# Design review: a minibinder for a Micromonospora DUF4926 protein

The starting design is an 86-residue minibinder that lays its second helix across the strands of a DUF4926 domain-containing protein from Micromonospora. All structures and binding effects here are model predictions, and experiments might show something different.

Target sequence: MELYDVVEVHEARPSEQLSAGAVGSVVDVFDGPPPMFEVEFADAGGRTIAMVTLRADQMVQGDGHL

Starting binder sequence: SLDLEKLVANPAVWRSIAYMVMDAAAKEDPDKAEIFEKHKHNFRVESLSAKRDGDNAVVTATISGPDGEKYTFTATLPLSKLKRLQ

Folding the sequences together gives this model.
């Protein structure tokens, strides 16, 4: 995972109103062991609906390709 | 190999590409940095275009804020960054 990657969450996160498979953009990367990723999820109008800090194992690099 | 036309036509990657362009432009231009900081996390991508330039692409993104004001950002991005979205 790197900055601005497209990612999908594995599991629903009801407290953030995110369904399993929700797609977001990595907007920040925090070093560490383990590295953590800030992921932005937006609606069709471009409004951020959630911004969530995730481990790499909580998401998969999204396939934006058809 | 990377198909730039297909990539910039894919809405699933528009927000990530727009962030790449805005971030890169903001590093070179304080006025663009101000616009980026004001509108990040609350913008809509209106259009993207890209033209290959060797190992890079020149990418132009037009975004709109919540009031409908439009801003254009242009940056040169390595093809290696764009391939991550393919």
């Amino acid at each position: 995972m790197e900055l601005y990657d497209v990612v999908e969450v594995h599991e629903a996160r009801p407290s953030e109103q995110l369904s399993a498979g929700a797609v977001g953009s990595v907007v920040d990367v925090f070093d560490g062991p383990p590295p953590m990723f800030e992921v932005e999820f937006a609606d069709a109008g471009g409004r951020t609906i959630a911004m969530v800090t995730l481990r790499a194992d909580q998401m998969v690099q999204g396939d934006g390709h058809l | 190999s990377l198909d730039l036309e297909k990539l910039v036509a894919n809405p699933a990657v528009w927000r990530s590409i727009a962030y790449m362009v805005m971030d890169a432009a903001a590093k070179e231009d304080p006025d663009k940095a101000e616009i980026f900081e004001k509108h990040k996390h609350n913008f809509r991508v209106e259009s993207l275009s890209a033209k290959r330039d060797g190992d890079n692409a020149v990418v132009t993104a037009t975004i709109s804020g919540p009031d409908g004001e439009k801003y254009t950002f242009t940056a040169t991005l390595p093809l290696s960054k764009l391939k991550r979205l393919q």

On binder helix 2, Ser16, Tyr19, Met20 and Asp23 gather around target Tyr4, while Arg15 and Tyr19 engage target Glu40. Binder His41, in a loop, reaches target Val27, Glu40, Thr48 and Met51, and binder Arg44, on strand 1, rests against target Gly45. From helix 4, binder Arg84 pairs with target Glu2 and Asp5.

Each step mutates the incumbent, the best design so far, and is judged against it. Residues belong to the binder unless marked as the target's.

## Helices 2 and 4 and the flanking loops

Step 1 makes A12L, early in helix 2, and predicted affinity is essentially unchanged. Ala12 rests on target Gly64, whereas leucine only grazes target Val6 and Val23. Val13 gains packing against target Val6, and Arg15 loses its packing against target Gly46. These small exchanges may cancel out, and the starting design stays.

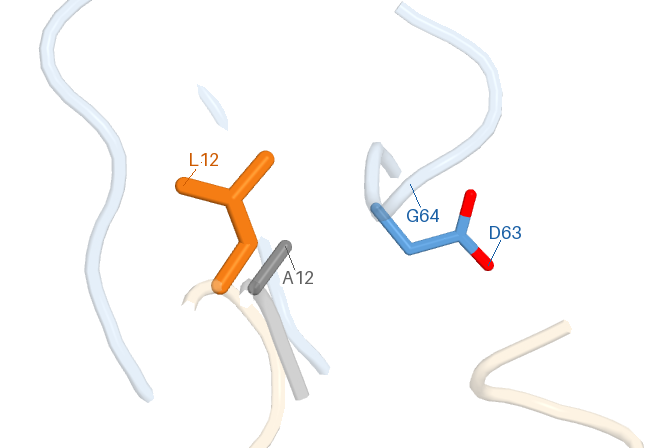
A12L beside target Asp63 and Gly64, with the old side chain in gray, the new one in orange and target residues in blue. These views use one predicted model apiece and draw its polar contacts as dashes; a bond that most other predictions lack is treated as absent in the text.

Step 2, S16Q/R84H/L85H, alters helices 2 and 4, and predicted affinity decreases sharply. In the incumbent, Ser16 hydrogen-bonds to target Ser25 and the backbone of target Tyr4, Arg84 supplies salt bridges, and Leu85 makes only glancing contact. The variant cannot be placed reliably. Glutamine may be too long for the serine's site, and a mostly neutral histidine is probably a poor substitute for arginine, but the effects cannot be separated.

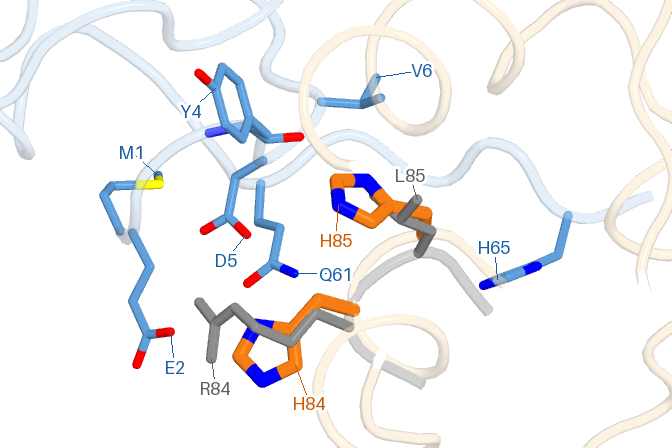
R84H and L85H laid onto the earlier design's pose, near target Glu2, Tyr4, Asp5, Val6 and Gln61.

With M20S/D23M/Q86H in step 3 comes a large decrease in predicted affinity. The helix 2 residues Met20 and Asp23 normally lie against target Tyr4, with Asp23 also hydrogen-bonding to it, while the terminal Gln86 has no lasting contact. No dependable pose emerges, so disruption around that tyrosine is a plausible cause but remains an inference.

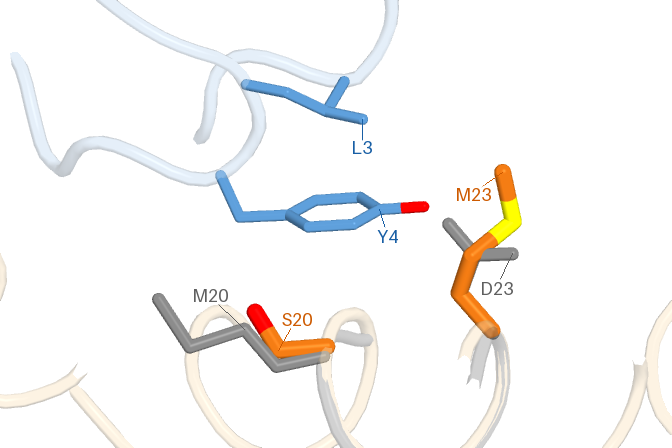
D23M and M20S laid onto the earlier design's pose, with target Leu3 and Tyr4.

Step 4 makes R84Y in helix 4, and predicted affinity decreases. Tyrosine still leans on target Glu2, but the salt bridges to target Glu2 and Asp5 disappear, as does the hydrogen bond from the residue's backbone to target Gln61. Packing alone seems insufficient at this acidic patch.

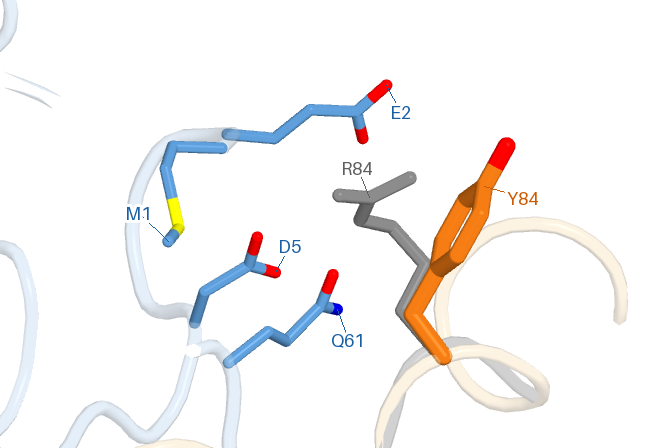
R84Y among target Met1, Glu2, Asp5 and Gln61.

Y19W/F43Y/Q86N, in step 5, decreases predicted affinity. On helix 2, Trp19 keeps the tyrosine's partners and adds target Met51. In the loop, Tyr43 forms hydrogen bonds to target Glu40 and Thr48 that Phe43 lacks, while Asn86 stays disengaged. Arg15 and Ser16 also gain contacts, but His41 loses its packing on target Val27 and its bond to target Glu40, and Arg15 no longer packs against target Gly46. The larger aromatics may compete with His41, though the contacts do not clearly explain the net loss.

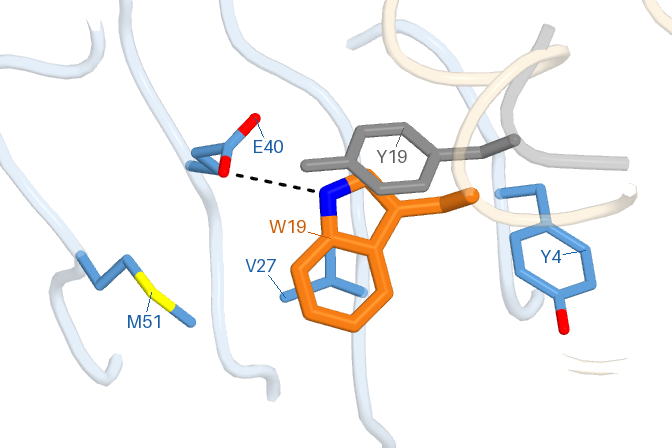
Y19W with target Tyr4, Val27, Glu40 and Met51.

Step 6 combines R15W/D23Y/R84N across helices 2 and 4, and predicted affinity decreases steeply. The mutations remove the charges behind Arg15's salt bridge to target Glu40 and Arg84's to target Glu2 and Asp5, along with the carboxylate that bonds to target Tyr4. The variant's placement is uncertain. Lost polar pairing is a likely cause, with no single mutation identifiable as responsible.

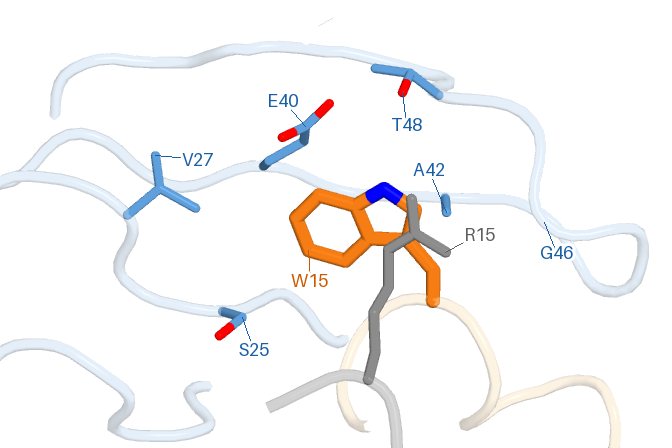
R15W near target Glu40, Ala42, Gly46 and Thr48.

For step 7, N10Q/F43S/L85D, the result is a large decrease in predicted affinity. Of the loop residues, Gln10 meets target Leu66 and Ser43 only brushes target Gly46; on helix 4, Asp85 lies against target Asp63. The original residues all make light contact, yet the binder shifts. Arg44 gains target Arg47, but Arg15 leaves target Ala42 and His41 loses its hydrogen bonds to target Glu40 and Thr48. Repulsion between the aspartates could contribute.

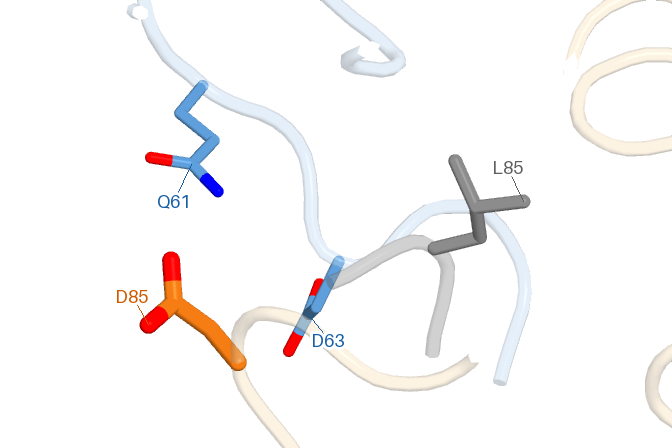
L85D with target Gln61 and Asp63, the old binder laid onto the new pose.

Step 8 makes R84K in helix 4, which decreases predicted affinity. Lysine preserves the salt bridges to target Glu2 and Asp5 but loses the packing on the former and the backbone's bond to target Gln61. Arg15 also stops packing against target Gly46. Together with R84Y, this suggests that the site favors both the charge and the broad, flat end of arginine. The starting design is still the incumbent.

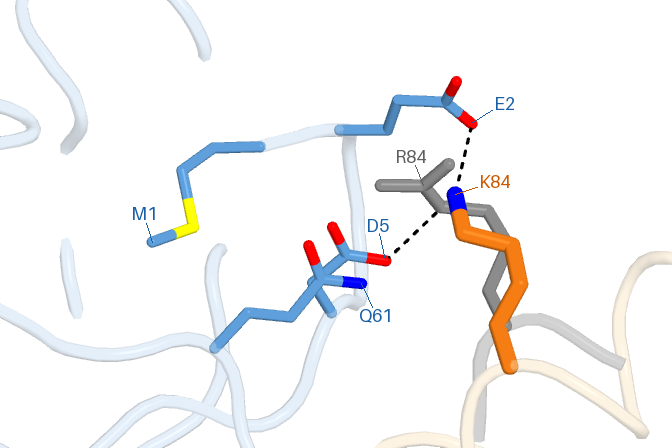
R84K facing target Met1, Glu2, Asp5 and Gln61.

## Strand 1 and the loop before it

Step 9 introduces L7A/A12G/R44Y, and predicted affinity increases. Position 7, in helix 1, has no persistent target contact before or after. Gly12 only skims target Val6 and Gly64, and Tyr44 on strand 1 covers target Gly45 as arginine does. The new packing arises elsewhere, as Val13 and Leu85 settle against target Val6. A closer hydrophobic fit may explain the gain, but it cannot be assigned to one mutation. All three carry forward.

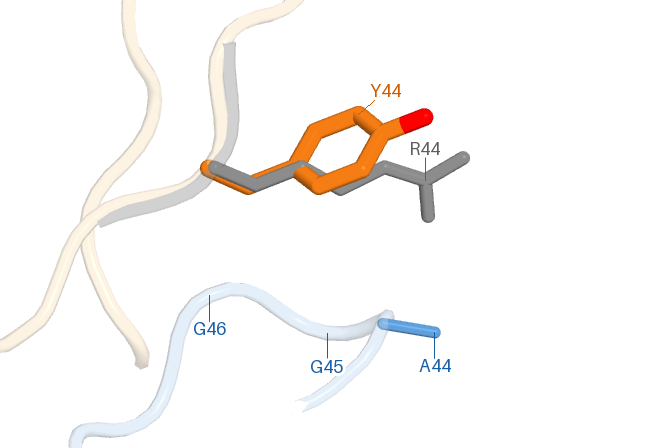
R44Y alongside target Ala44, Gly45 and Gly46.

In step 10, the loop mutation H41V increases predicted affinity. His41 packs against target Val27 and Met51, hydrogen-bonds to target Glu40 and holds target Thr48 through its backbone; valine retains just a light touch on that threonine. Leu85 also loses its packing on target Val6. In return, Arg15 packs against target Glu40, Tyr19 against target Ser25, and the Asn42 backbone bonds to target Thr48. The smaller, branched side chain may let its neighbors seat better. Val41 joins the incumbent.

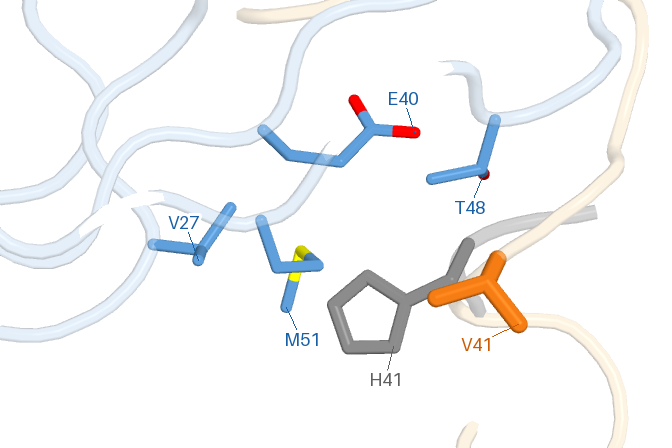
H41V with target Val27, Glu40, Thr48 and Met51.

## The face of helix 2

Step 11 places G12H/S16M/Y19F along helix 2, and predicted affinity decreases greatly. Methionine cannot reproduce Ser16's hydrogen bonds to target Tyr4 and Ser25, phenylalanine lacks the hydroxyl that Tyr19 offers target Glu40, and histidine adds bulk where glycine hardly meets the target. With no trustworthy pose for the variant, the importance of those hydroxyls is suggested but not established.

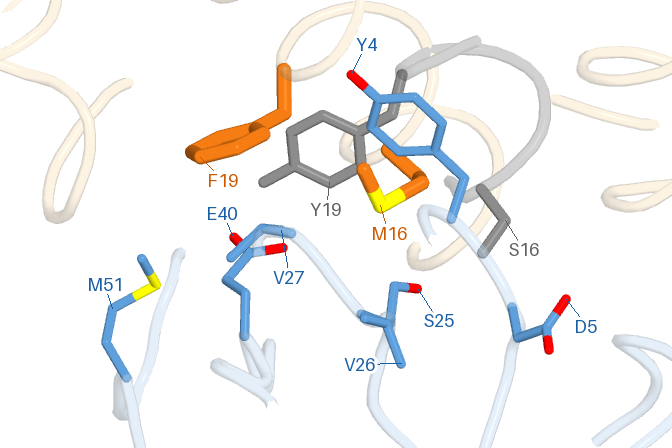
S16M and Y19F opposite target Tyr4, Ser25, Val27 and Glu40.

M20W, on the same helix in step 12, brings a decrease in predicted affinity. Either side chain rests against target Tyr4, so the contacts leave the difference unexplained. Flexible methionine may simply fit the ring better than a rigid indole does.

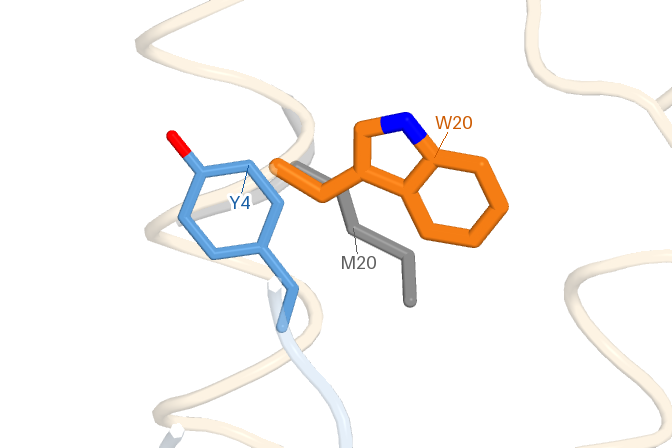
M20W next to target Tyr4.

Step 13 applies G12S/N42T/L85H, and predicted affinity decreases sharply. The binder moves, with Ser12 on helix 2 engaging target Val23, Gly24 and Ser25. In the loop, Thr42 loses the asparagine's bonds to target Thr48, and on helix 4, His85 gives up the leucine's faint contacts. Also gone are Asn10's bond to the target Asp63 backbone, Tyr19's packing on target Ser25 and Phe43's backbone pairing with target Gly46. The serine's new contacts apparently fail to offset these losses.

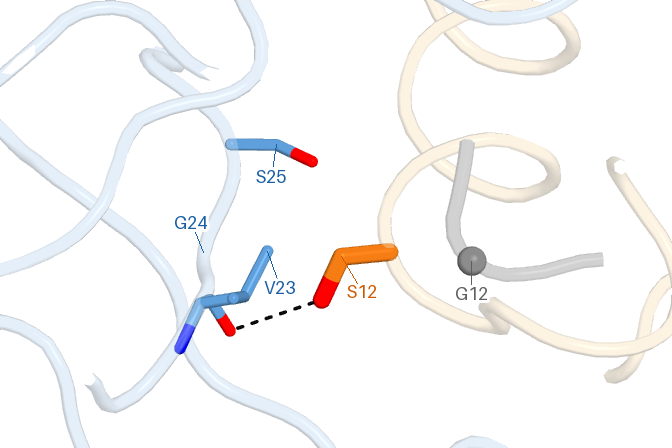
G12S with target Val23, Gly24 and Ser25, the old binder laid onto the new pose.

## The contact loops and the C-terminal region

Step 14 makes N42I in the loop before strand 1, with a large decrease in predicted affinity. Asn42 bonds to target Thr48 through both its backbone and its side chain, whereas isoleucine merely grazes target Gly46 and Arg47. The Val41 backbone picks up target Thr48, but Tyr19 loses target Ser25 and Tyr44 loses target Gly45. The asparagine's amide probably helps hold this loop in register.

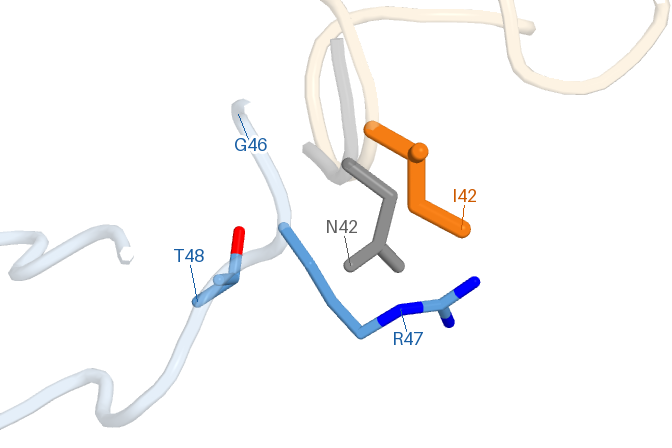
N42I beside target Gly46, Arg47 and Thr48.

In step 15, G12A/V13T/R84K on helices 2 and 4 decreases predicted affinity steeply. Ala12 gains packing on target Val23, but Thr13 scarcely reaches target Val6, where valine sits against both target Val6 and Asp63. Lys84 again keeps only the salt bridges. Asn10's bond to target Asp63 and Arg15's packing on target Glu40 also go. Lysine is unfavorable alone in step 8, and a polar threonine at a hydrophobic contact may add to the cost.

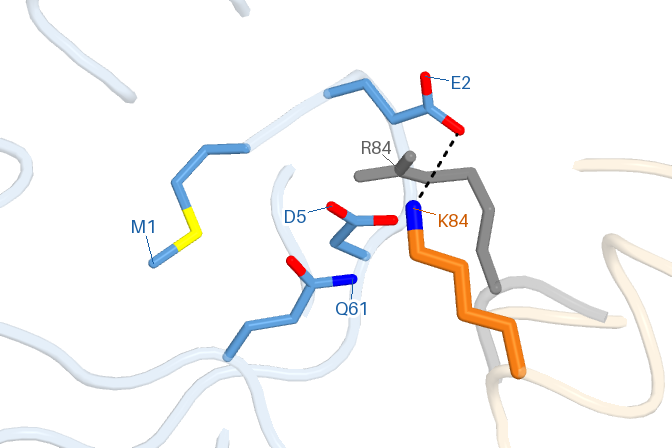
R84K near target Met1, Glu2, Asp5 and Gln61.

Step 16 puts N10L in the loop leading into helix 2, and predicted affinity decreases greatly. Leucine lies against target Gly64 and His65 but cannot make the asparagine's hydrogen bond to the target Asp63 backbone. Val13 also comes off target Val6, and Arg84 loses its backbone bond to target Gln61. Asn10 thus appears to position this whole edge of the interface.

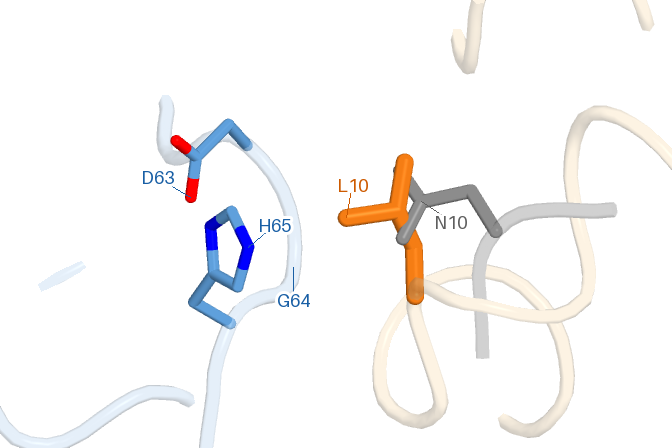
N10L with target Asp63, Gly64 and His65.

With the loop mutation N42M in step 17, predicted affinity decreases. Methionine trades the bonds to target Thr48 for packing against target Arg47. As with isoleucine, the Val41 backbone takes up target Thr48 and Tyr19 loses target Ser25. The penalty is smaller than isoleucine's, perhaps because the unbranched chain finds a partner and Tyr44 keeps its contact.

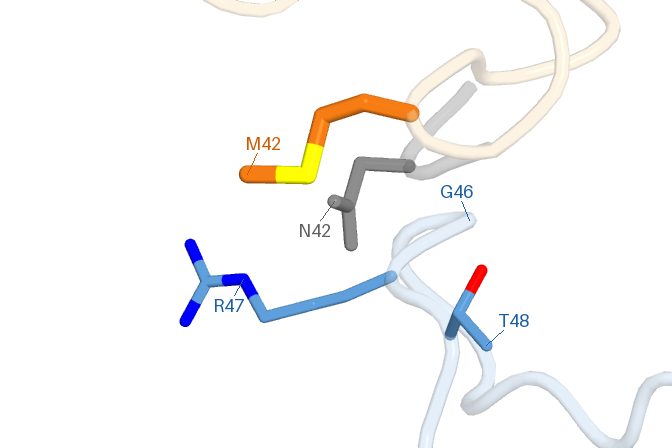
N42M alongside target Gly46, Arg47 and Thr48.

Step 18 shortens the C-terminal side chain with Q86N, and predicted affinity decreases. Glutamine and asparagine each make only marginal contact with target Asp63, so the contacts offer no explanation.

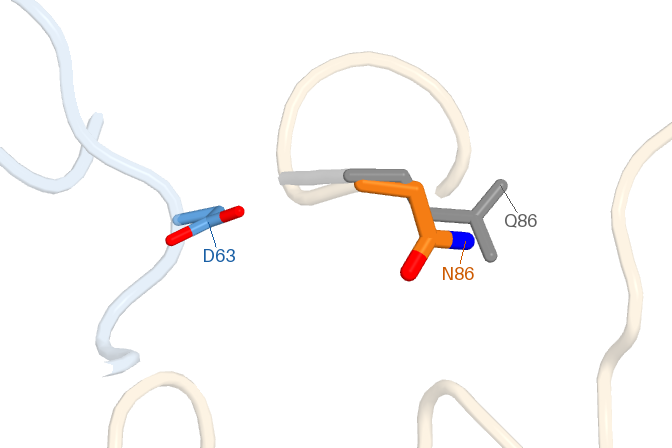
Q86N near target Asp63.

Step 19, Y19R/V41H/R84L, spans helix 2, the loop and helix 4, and gives a large decrease in predicted affinity. It removes the ring that lies on target Tyr4, Ser25 and Val27, reverses the favorable H41V, and takes away the charge paired with target Glu2 and Asp5. Any of these could contribute, and the variant has no reliable pose to help distinguish them.

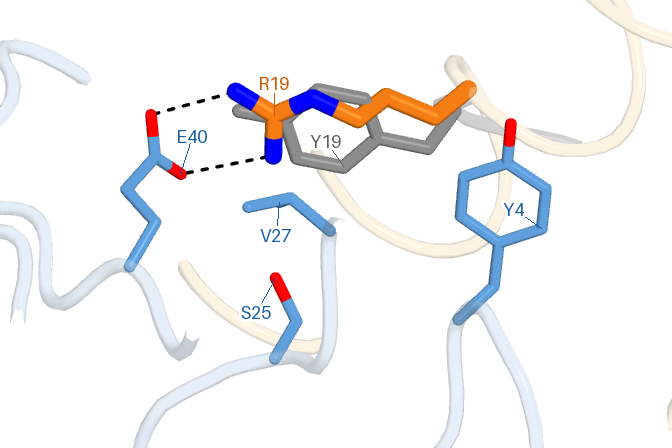
Y19R among target Tyr4, Ser25, Val27 and Glu40.

## The whole interface

The best design is the incumbent from step 10, carrying L7A/A12G/H41V/R44Y. Its predicted affinity is higher than the starting design's, and its interface is modelled with confidence.

Final binder sequence: SLDLEKAVANPGVWRSIAYMVMDAAAKEDPDKAEIFEKHKVNFYVESLSAKRDGDNAVVTATISGPDGEKYTFTATLPLSKLKRLQ

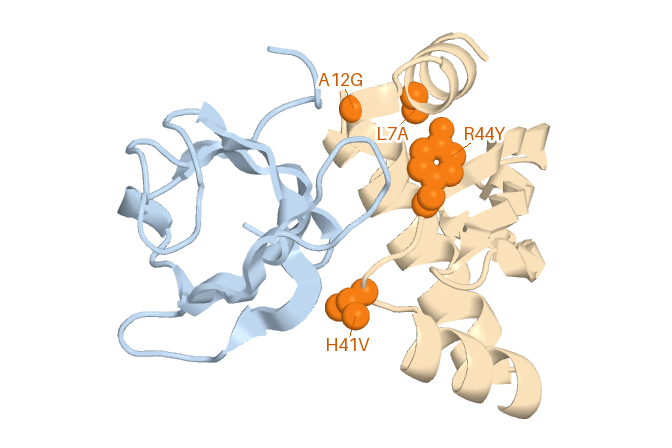
The final complex, with the target in pale blue, the binder in pale orange and side chains that differ from the start as orange spheres.

The predictions favor a helix 2 that surrounds target Tyr4 and engages target Glu40: a positive Arg15, a small hydrogen-bonding Ser16, an aromatic donor in Tyr19, a flexible hydrophobic Met20 and an acceptor in Asp23, with nonpolar Val13 on target Val6. Of these, only Met20 is tested alone, so the other preferences rest on contacts and combined mutations.

Around that helix, single mutations give firmer guidance. The predictions favor arginine over lysine or tyrosine at position 84, facing target Glu2 and Asp5. They favor asparagine at positions 10 and 42, bonding to the backbone of target Asp63 and Thr48 respectively, and compact valine over histidine at 41. Phe43 and Tyr44 line target Gly46 and Gly45, although Tyr44 is supported only together with Ala7 and Gly12, and position 12 also tolerates leucine in the starting design.

The predictions argue against hydrophobic replacements for those asparagines, tryptophan at 20, asparagine at 86, and removing several polar anchors at once. They also caution against judging a side chain by its own contacts: Trp19 gains a partner in a variant with lower predicted affinity, while Val41 gives up nearly all of the histidine's and predicted affinity increases.